# Fitting a minibinder to a bacterial four-helix bundle protein

The surface our binder covers is mostly helical, a mixture of hydrophobic and charged side chains with a few loop residues alongside. It belongs to a four-helix bundle protein from bacteria.

Target: MTENKNSKPYDLEERTAKFAENCRDFIKGLSKTISNIEYSKQLIRSSGSQAANYIEANEALSKKDFIHRIRICRKETKESCLWLRLSETNNIDISEKQKQYLQNEAIEIRKIFTSILNKSVL

Starting minibinder: DDDDDDDKAAVIAFLIRALADTAEEIEAAANGDGDDNDDDEGTLSLPSAISLFVFLMKELVKELAQ

In silico complex, binder last:
């Protein structure tokens, strides 16, 4: 069960950054198996990258540059989904609830990026 | 006063269209018309659709204020 509350639910920059922060907190509770260590490294990289590229999208100089950054955001969020799925919580209740929350949040964030990309062709 | 007005007009037109489309998504989510599909084609939750709308509105304001 995560203690992370988003007091700014409609601020996407905050939401994407909070996702990365919650991923950081999630890995602290994972068992230190070889696989979990590697998946944690990958999750930290991808969750941070989706947030950083969203910040870059907000600073884009053209529509093309903006769309390029959003594509990267979506890719890194999809990778985060994978690393979360592969992480083994060993049926520890708190870790499993954190994983489920983060998987759902990653899907929602990915859907937002997909919606932006779909609208960019209109 | 130069030729970049066409690029700005295209961005503004995109933002207005995207806002209108997102407003429909908000209405659908608020009325419970969304599905629970977890793929790229699933509907946004209400908080997510509002988040997207706010972002697009902020981008439009930036373009109009230039």
């Amino acid at each position: 069960m995560t203690e992370n509350k988003n007091s700014k639910p409609y601020d996407l920059e905050e939401r994407t950054a909070k996702f990365a922060e919650n991923c950081r907190d999630f890995i602290k509770g994972l068992s230190k198996t070889i696989s979990n260590i590697e998946y944690s490294k990958q999750l930290i990289r991808s969750s941070g990258s989706q947030a950083a590229n969203y910040i870059e999208a907000n600073e884009a100089l053209s529509k093309k540059d903006f769309i390029h950054r959003i594509r990267i955001c979506r890719k890194e969020t999809k990778e985060s989904c994978l690393w979360l799925r592969l992480s083994e919580t060993n049926n520890i209740d708190i870790s499993e609830k954190q994983k489920q929350y983060l998987q759902n949040e990653a899907i929602e964030i990915r859907k937002i990026f997909t919606s932006i990309l779909n609208k960019s062709v209109l | 006063d130069d030729d970049d007005d066409d690029d700005k007009a295209a961005v503004i037109a995109f933002l207005i269209r995207a806002l209108a489309d997102t407003a429909e998504e908000i209405e659908a989510a608020a009325n419970g018309d969304g599905d629970d599909n977890d793929d790229d084609e699933g509907t946004l939750s209400l908080p997510s659709a509002i988040s997207l709308f706010v972002f697009l509105m902020k981008e439009l304001v930036k373009e109009l204020a230039q």

Every structure and verdict here is a model's prediction, not an experimental finding. Each mutant makes one change to the reference, the best design so far.

## D21->E

Q: The starting design has no reliable pose on the target, so the contacts of its helix 1 residue D21 are unknown. Compare D21->E with the reference: which is predicted to bind more tightly?

A: Neither; they look equivalent. The longer acidic side chain leaves the pose uncertain.

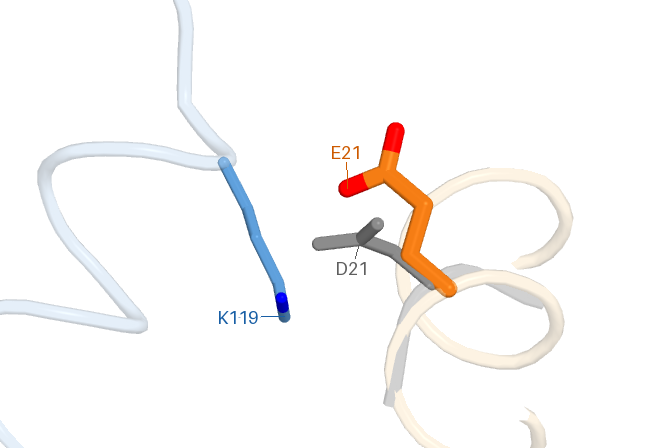
D21->E beside target K119, with the old side chain gray, the new one orange and target residues blue. The close-ups each come from a single predicted structure, whose polar contacts are dashed; only those that persist from model to model count as bonds in the text.

## S48->W

Q: Binder S48, in helix 2, has no known partner yet. For predicted binding, is S48->W an upgrade or a downgrade?

A: A downgrade. Tryptophan adds bulk and removes a hydroxyl; either might matter, but there is no trustworthy pose to inspect.

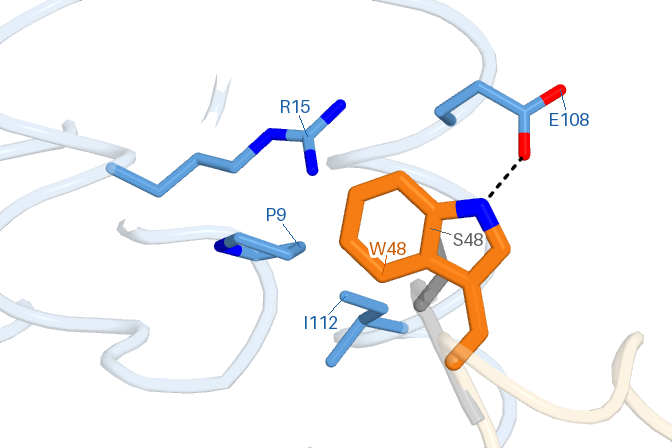
S48->W with target P9, R15, E108 and I112.

## S45->L

Q: S45 lies in a binder loop, its contacts also undetermined. Is S45->L expected to outperform the reference at binding?

A: No, it underperforms. This loop position may prefer a small polar residue, though the pose remains unresolved.

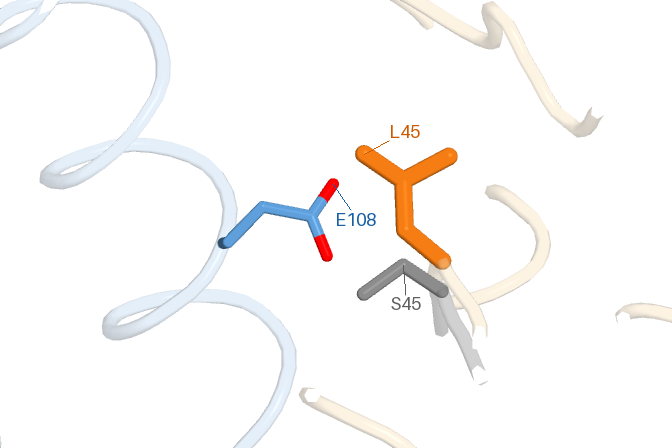
S45->L with target E108.

## G42->E

Q: G42 sits in the same loop, with no established contacts. Does G42->E make the modelled binder stick better?

A: No, predicted binding stays roughly where it was. Replacing flexible glycine with a charged residue does not settle the pose.

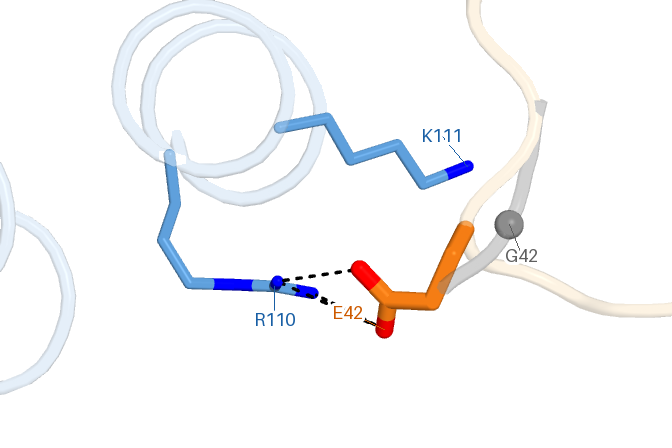
G42->E with target R110 and K111.

## D21->S

Q: Return to binder D21, whose partners we cannot assign. Which should bind more tightly in the model, D21->S or the reference?

A: Neither, and the placement stays doubtful. Removing this charge matters about as little as extending it.

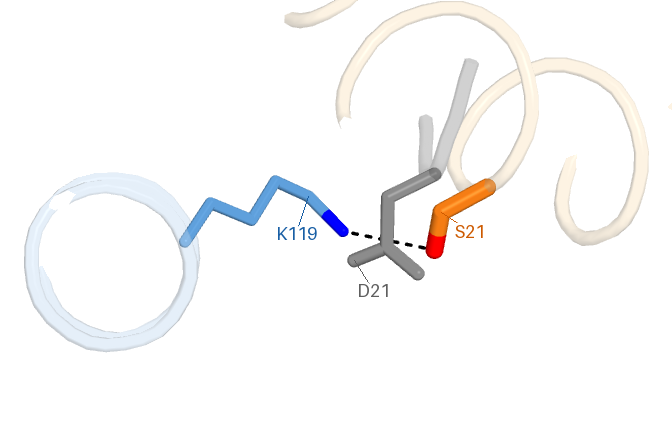
D21->S with target K119.

## L52->A

Q: Binder L52 lies in helix 2, its contacts as yet unclear. Is L52->A a predicted upgrade or downgrade for binding?

A: A downgrade. Alanine offers less hydrophobic surface, a plausible cause that we cannot check without a dependable pose.

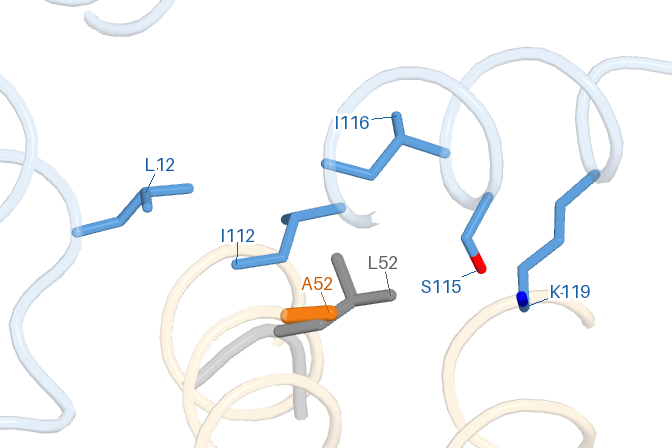
L52->A with target L12, I112, S115, I116 and K119.

## L52->K

Q: At that same position, does L52->K outperform the reference in computed binding?

A: No, it does worse, again without a clear pose. Lysine is long but charged, suggesting that length cannot substitute for leucine's hydrophobic shape.

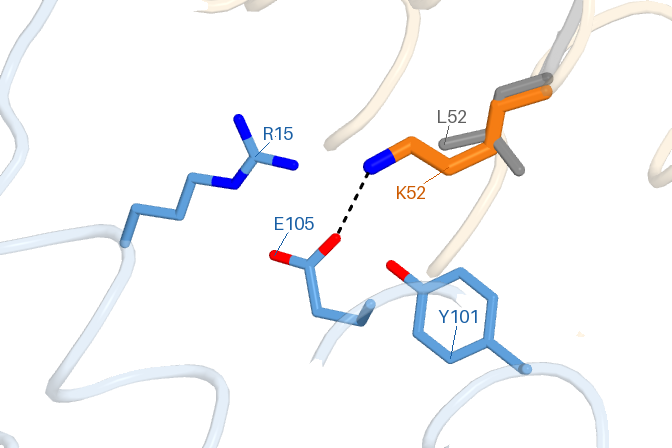
L52->K with target R15, Y101 and E105, the old binder laid onto the new pose.

## S48->V

Q: Back at binder S48, still without assigned contacts, would you expect S48->V to make the binder stick better?

A: No, predicted binding worsens and the pose stays uncertain. Valine and tryptophan both lose out, so serine's smallness or its hydroxyl probably matters.

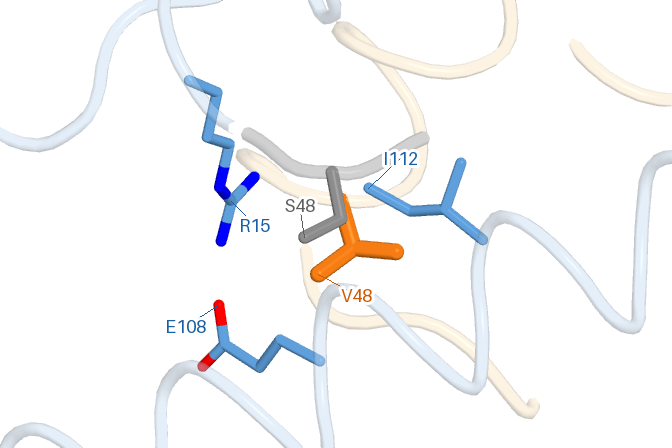
S48->V with target R15, E108 and I112.

## S51->T

Q: Binder S51, in helix 2, likewise lacks reliable contacts. Between S51->T and the reference, still our starting design, which is predicted to bind more tightly?

A: The mutant, by a wide margin, and it becomes the reference. A well-defined pose appears: T51 nestles against target Y10, L12 and I112 and hydrogen-bonds to R15. Threonine keeps the hydroxyl and adds a methyl group, which plausibly seats the helix on this hydrophobic patch.

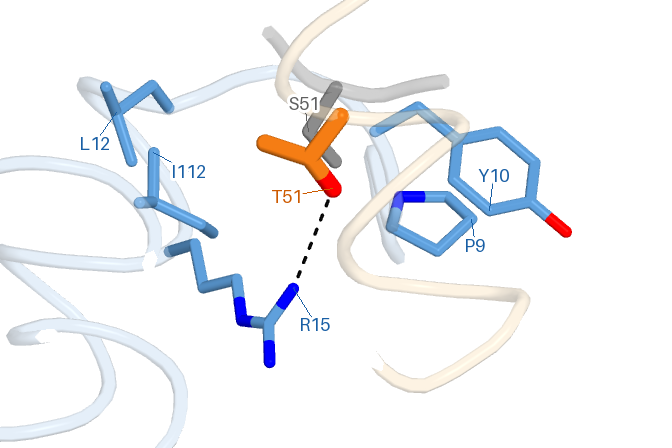
S51->T with target P9, Y10, L12, R15 and I112.

## V54->L

Q: Binder V54, in helix 2, rests against target Y10. For modelled binding, is V54->L an upgrade or a downgrade?

A: Neither; a sideways move, so valine stays. Leucine meets the same ring, apparently gaining nothing from its extra carbon.

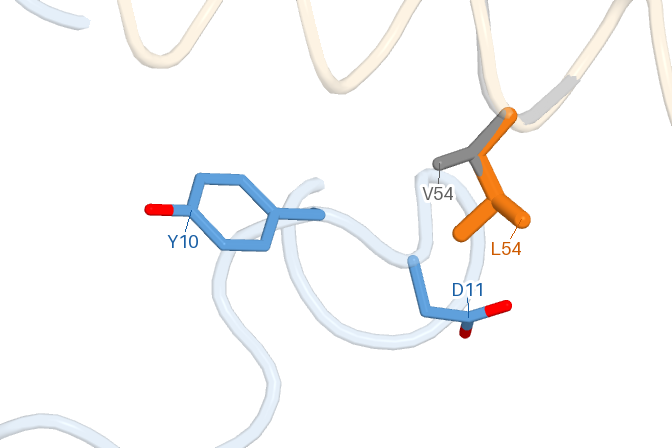
V54->L with target Y10 and D11.

## L52->H

Q: We can now see binder L52 lying against target S115 and I116. Is L52->H predicted to outperform the reference?

A: No, it falls far behind, and the defined pose is lost. Histidine's flat, polar ring probably fits poorly against the target's isoleucine.

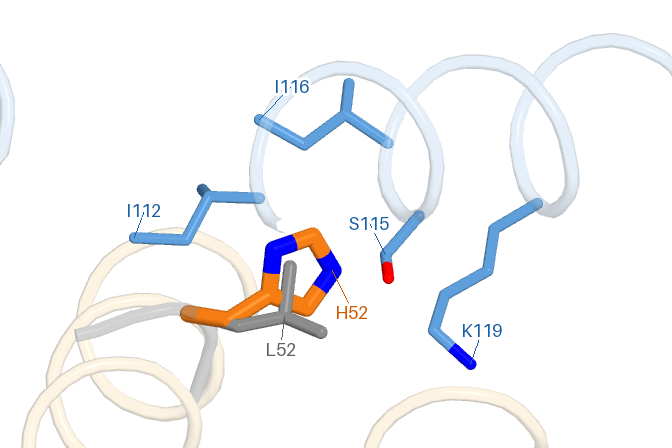
L52->H with target I112, S115, I116 and K119, the mutant laid onto the earlier design's pose.

## L56->F

Q: Binder L56, in helix 2, contacts target K119. Does L56->F help the binder stick in the model?

A: Yes, it improves predicted binding and joins T51 in the reference. F56 reaches target I116 as well as K119, so the larger ring likely covers more hydrophobic surface. The gain comes despite binder A18 losing contact with K119.

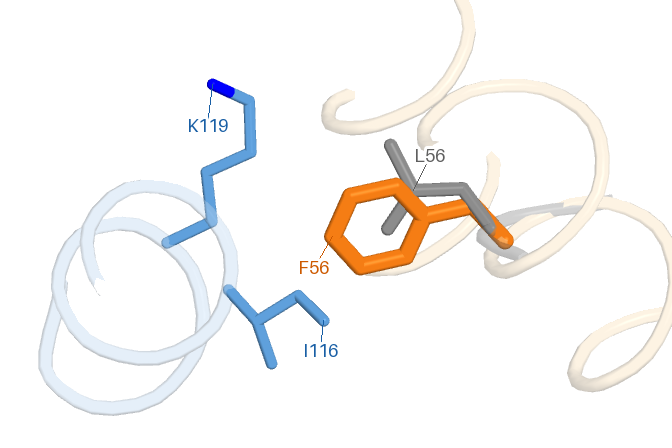
L56->F with target I116 and K119.

## L52->D

Q: Binder L52 still presses on target S115 and I116. Set L52->D beside the reference: which has the tighter computed binding?

A: The reference, by far; the mutant cannot be placed reliably. Burying a charge here is probably costly. Alanine, lysine, histidine and aspartate all point to a need for a substantial hydrophobic side chain.

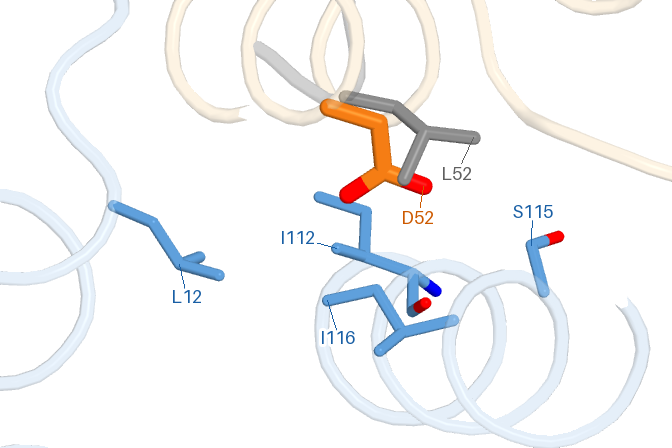
L52->D with target L12, I112, S115 and I116, the mutant laid onto the earlier design's pose.

## V54->T

Q: In the current reference, binder V54 only grazes target Y10. Is V54->T a step up or down in predicted binding?

A: Neither, and we keep valine. Threonine sits against Y10, but this position seems to tolerate modest shifts in size and polarity.

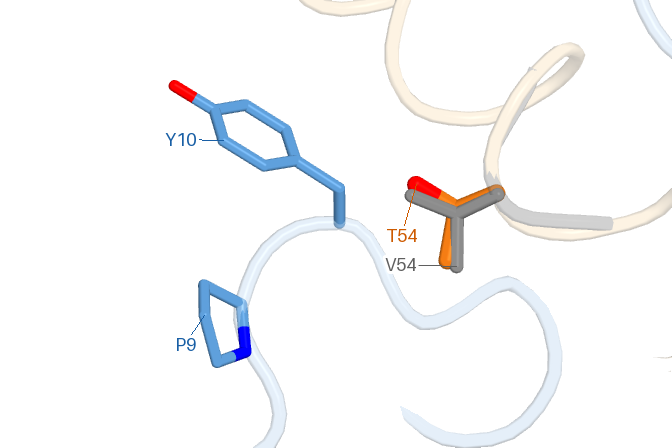
V54->T with target P9 and Y10.

## F14->I

Q: Binder F14, in helix 1, leans on target K119, S120 and L122. Does F14->I outperform the reference in modelled binding?

A: Yes, it does, and we carry it forward. I14 merely brushes K119 and S120, while binder A18 regains its contact with K119. Perhaps the smaller side chain lets helix 1 settle better, though the contacts alone do not establish why.

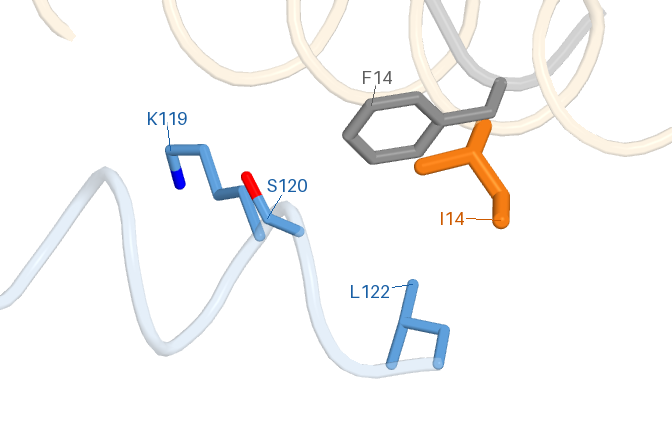
F14->I with target K119, S120 and L122.

## A10->E

Q: Binder A10, in helix 1, makes no consistent contact with the target. In your view, does A10->E make the binder stick better?

A: No, predicted binding hardly moves, so alanine stays. Glutamate finds no lasting partner either, which probably explains the tie.

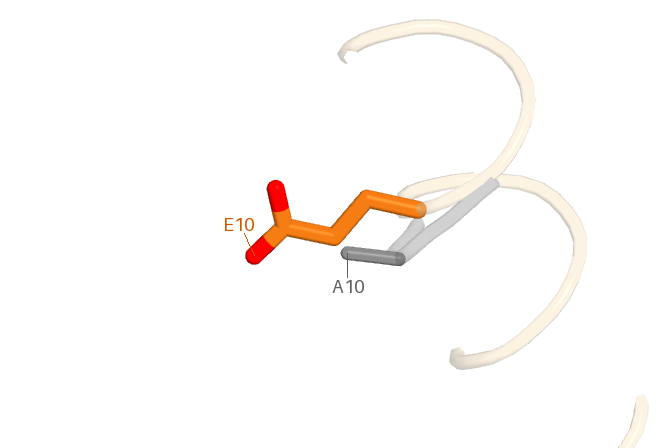
A10->E, with no target residue close enough to draw.

## D1->N

Q: D1, in the binder's N-terminal loop, has no stable hold on the target. Which is expected to bind more tightly, D1->N or the reference?

A: Neither; they look alike, and the reference stands. Asparagine is equally unengaged, so this charge seems unimportant.

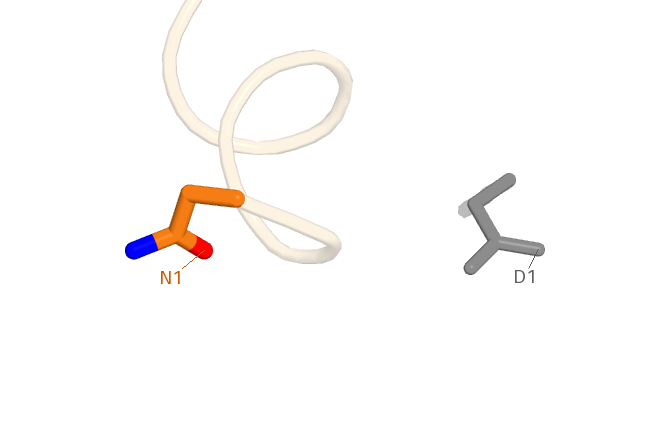
D1->N, the old binder laid onto the new pose, with no target residue near enough to draw.

## What this target wants from a binder

The best design combines S51->T, L56->F and F14->I. It is predicted to bind far better than the start, through a confidently modelled interface.

Final design: DDDDDDDKAAVIAILIRALADTAEEIEAAANGDGDDNDDDEGTLSLPSAITLFVFFMKELVKELAQ

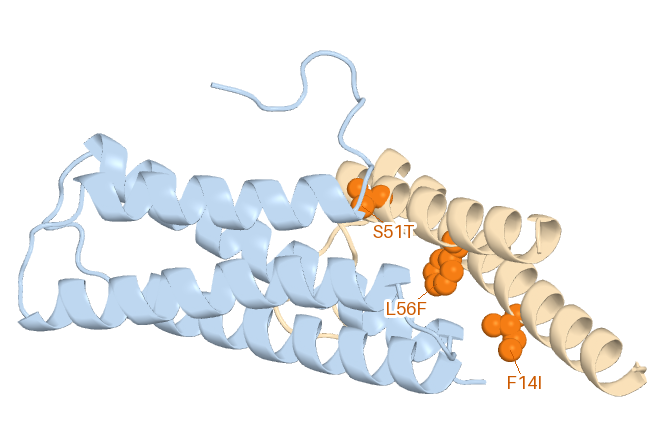
The final complex, with the target pale blue, the binder pale orange and side chains that differ from the start as orange spheres.

The predictions favor an interface built around binder helix 2. Position 51 suits threonine, which offers packing to target Y10, L12 and I112 and a hydrogen bond to R15. Position 52 favors leucine and position 56 phenylalanine, both against target I116. Position 48 prefers a small polar serine, which in the final model hydrogen-bonds to target R15 and E108. Loop residue S45 also bonds to E108; these bonds may explain why hydrophobic replacements at both serines fare worse. In helix 1, position 14 does better with isoleucine than phenylalanine.

Other contacts are modelled but untested. Binder F55 lies against target Y54, F66 and I116, while binder E25, D40 and K58 form salt bridges with target K119, R110 and D11, respectively.

The predictions argue against small, polar or charged residues at binder position 52, and against trading S45 or S48 for larger hydrophobic side chains. The changes tried at positions 1, 10, 21, 42 and 54 make little difference, though those at 21 and 42 are judged only on a binder without a reliable pose.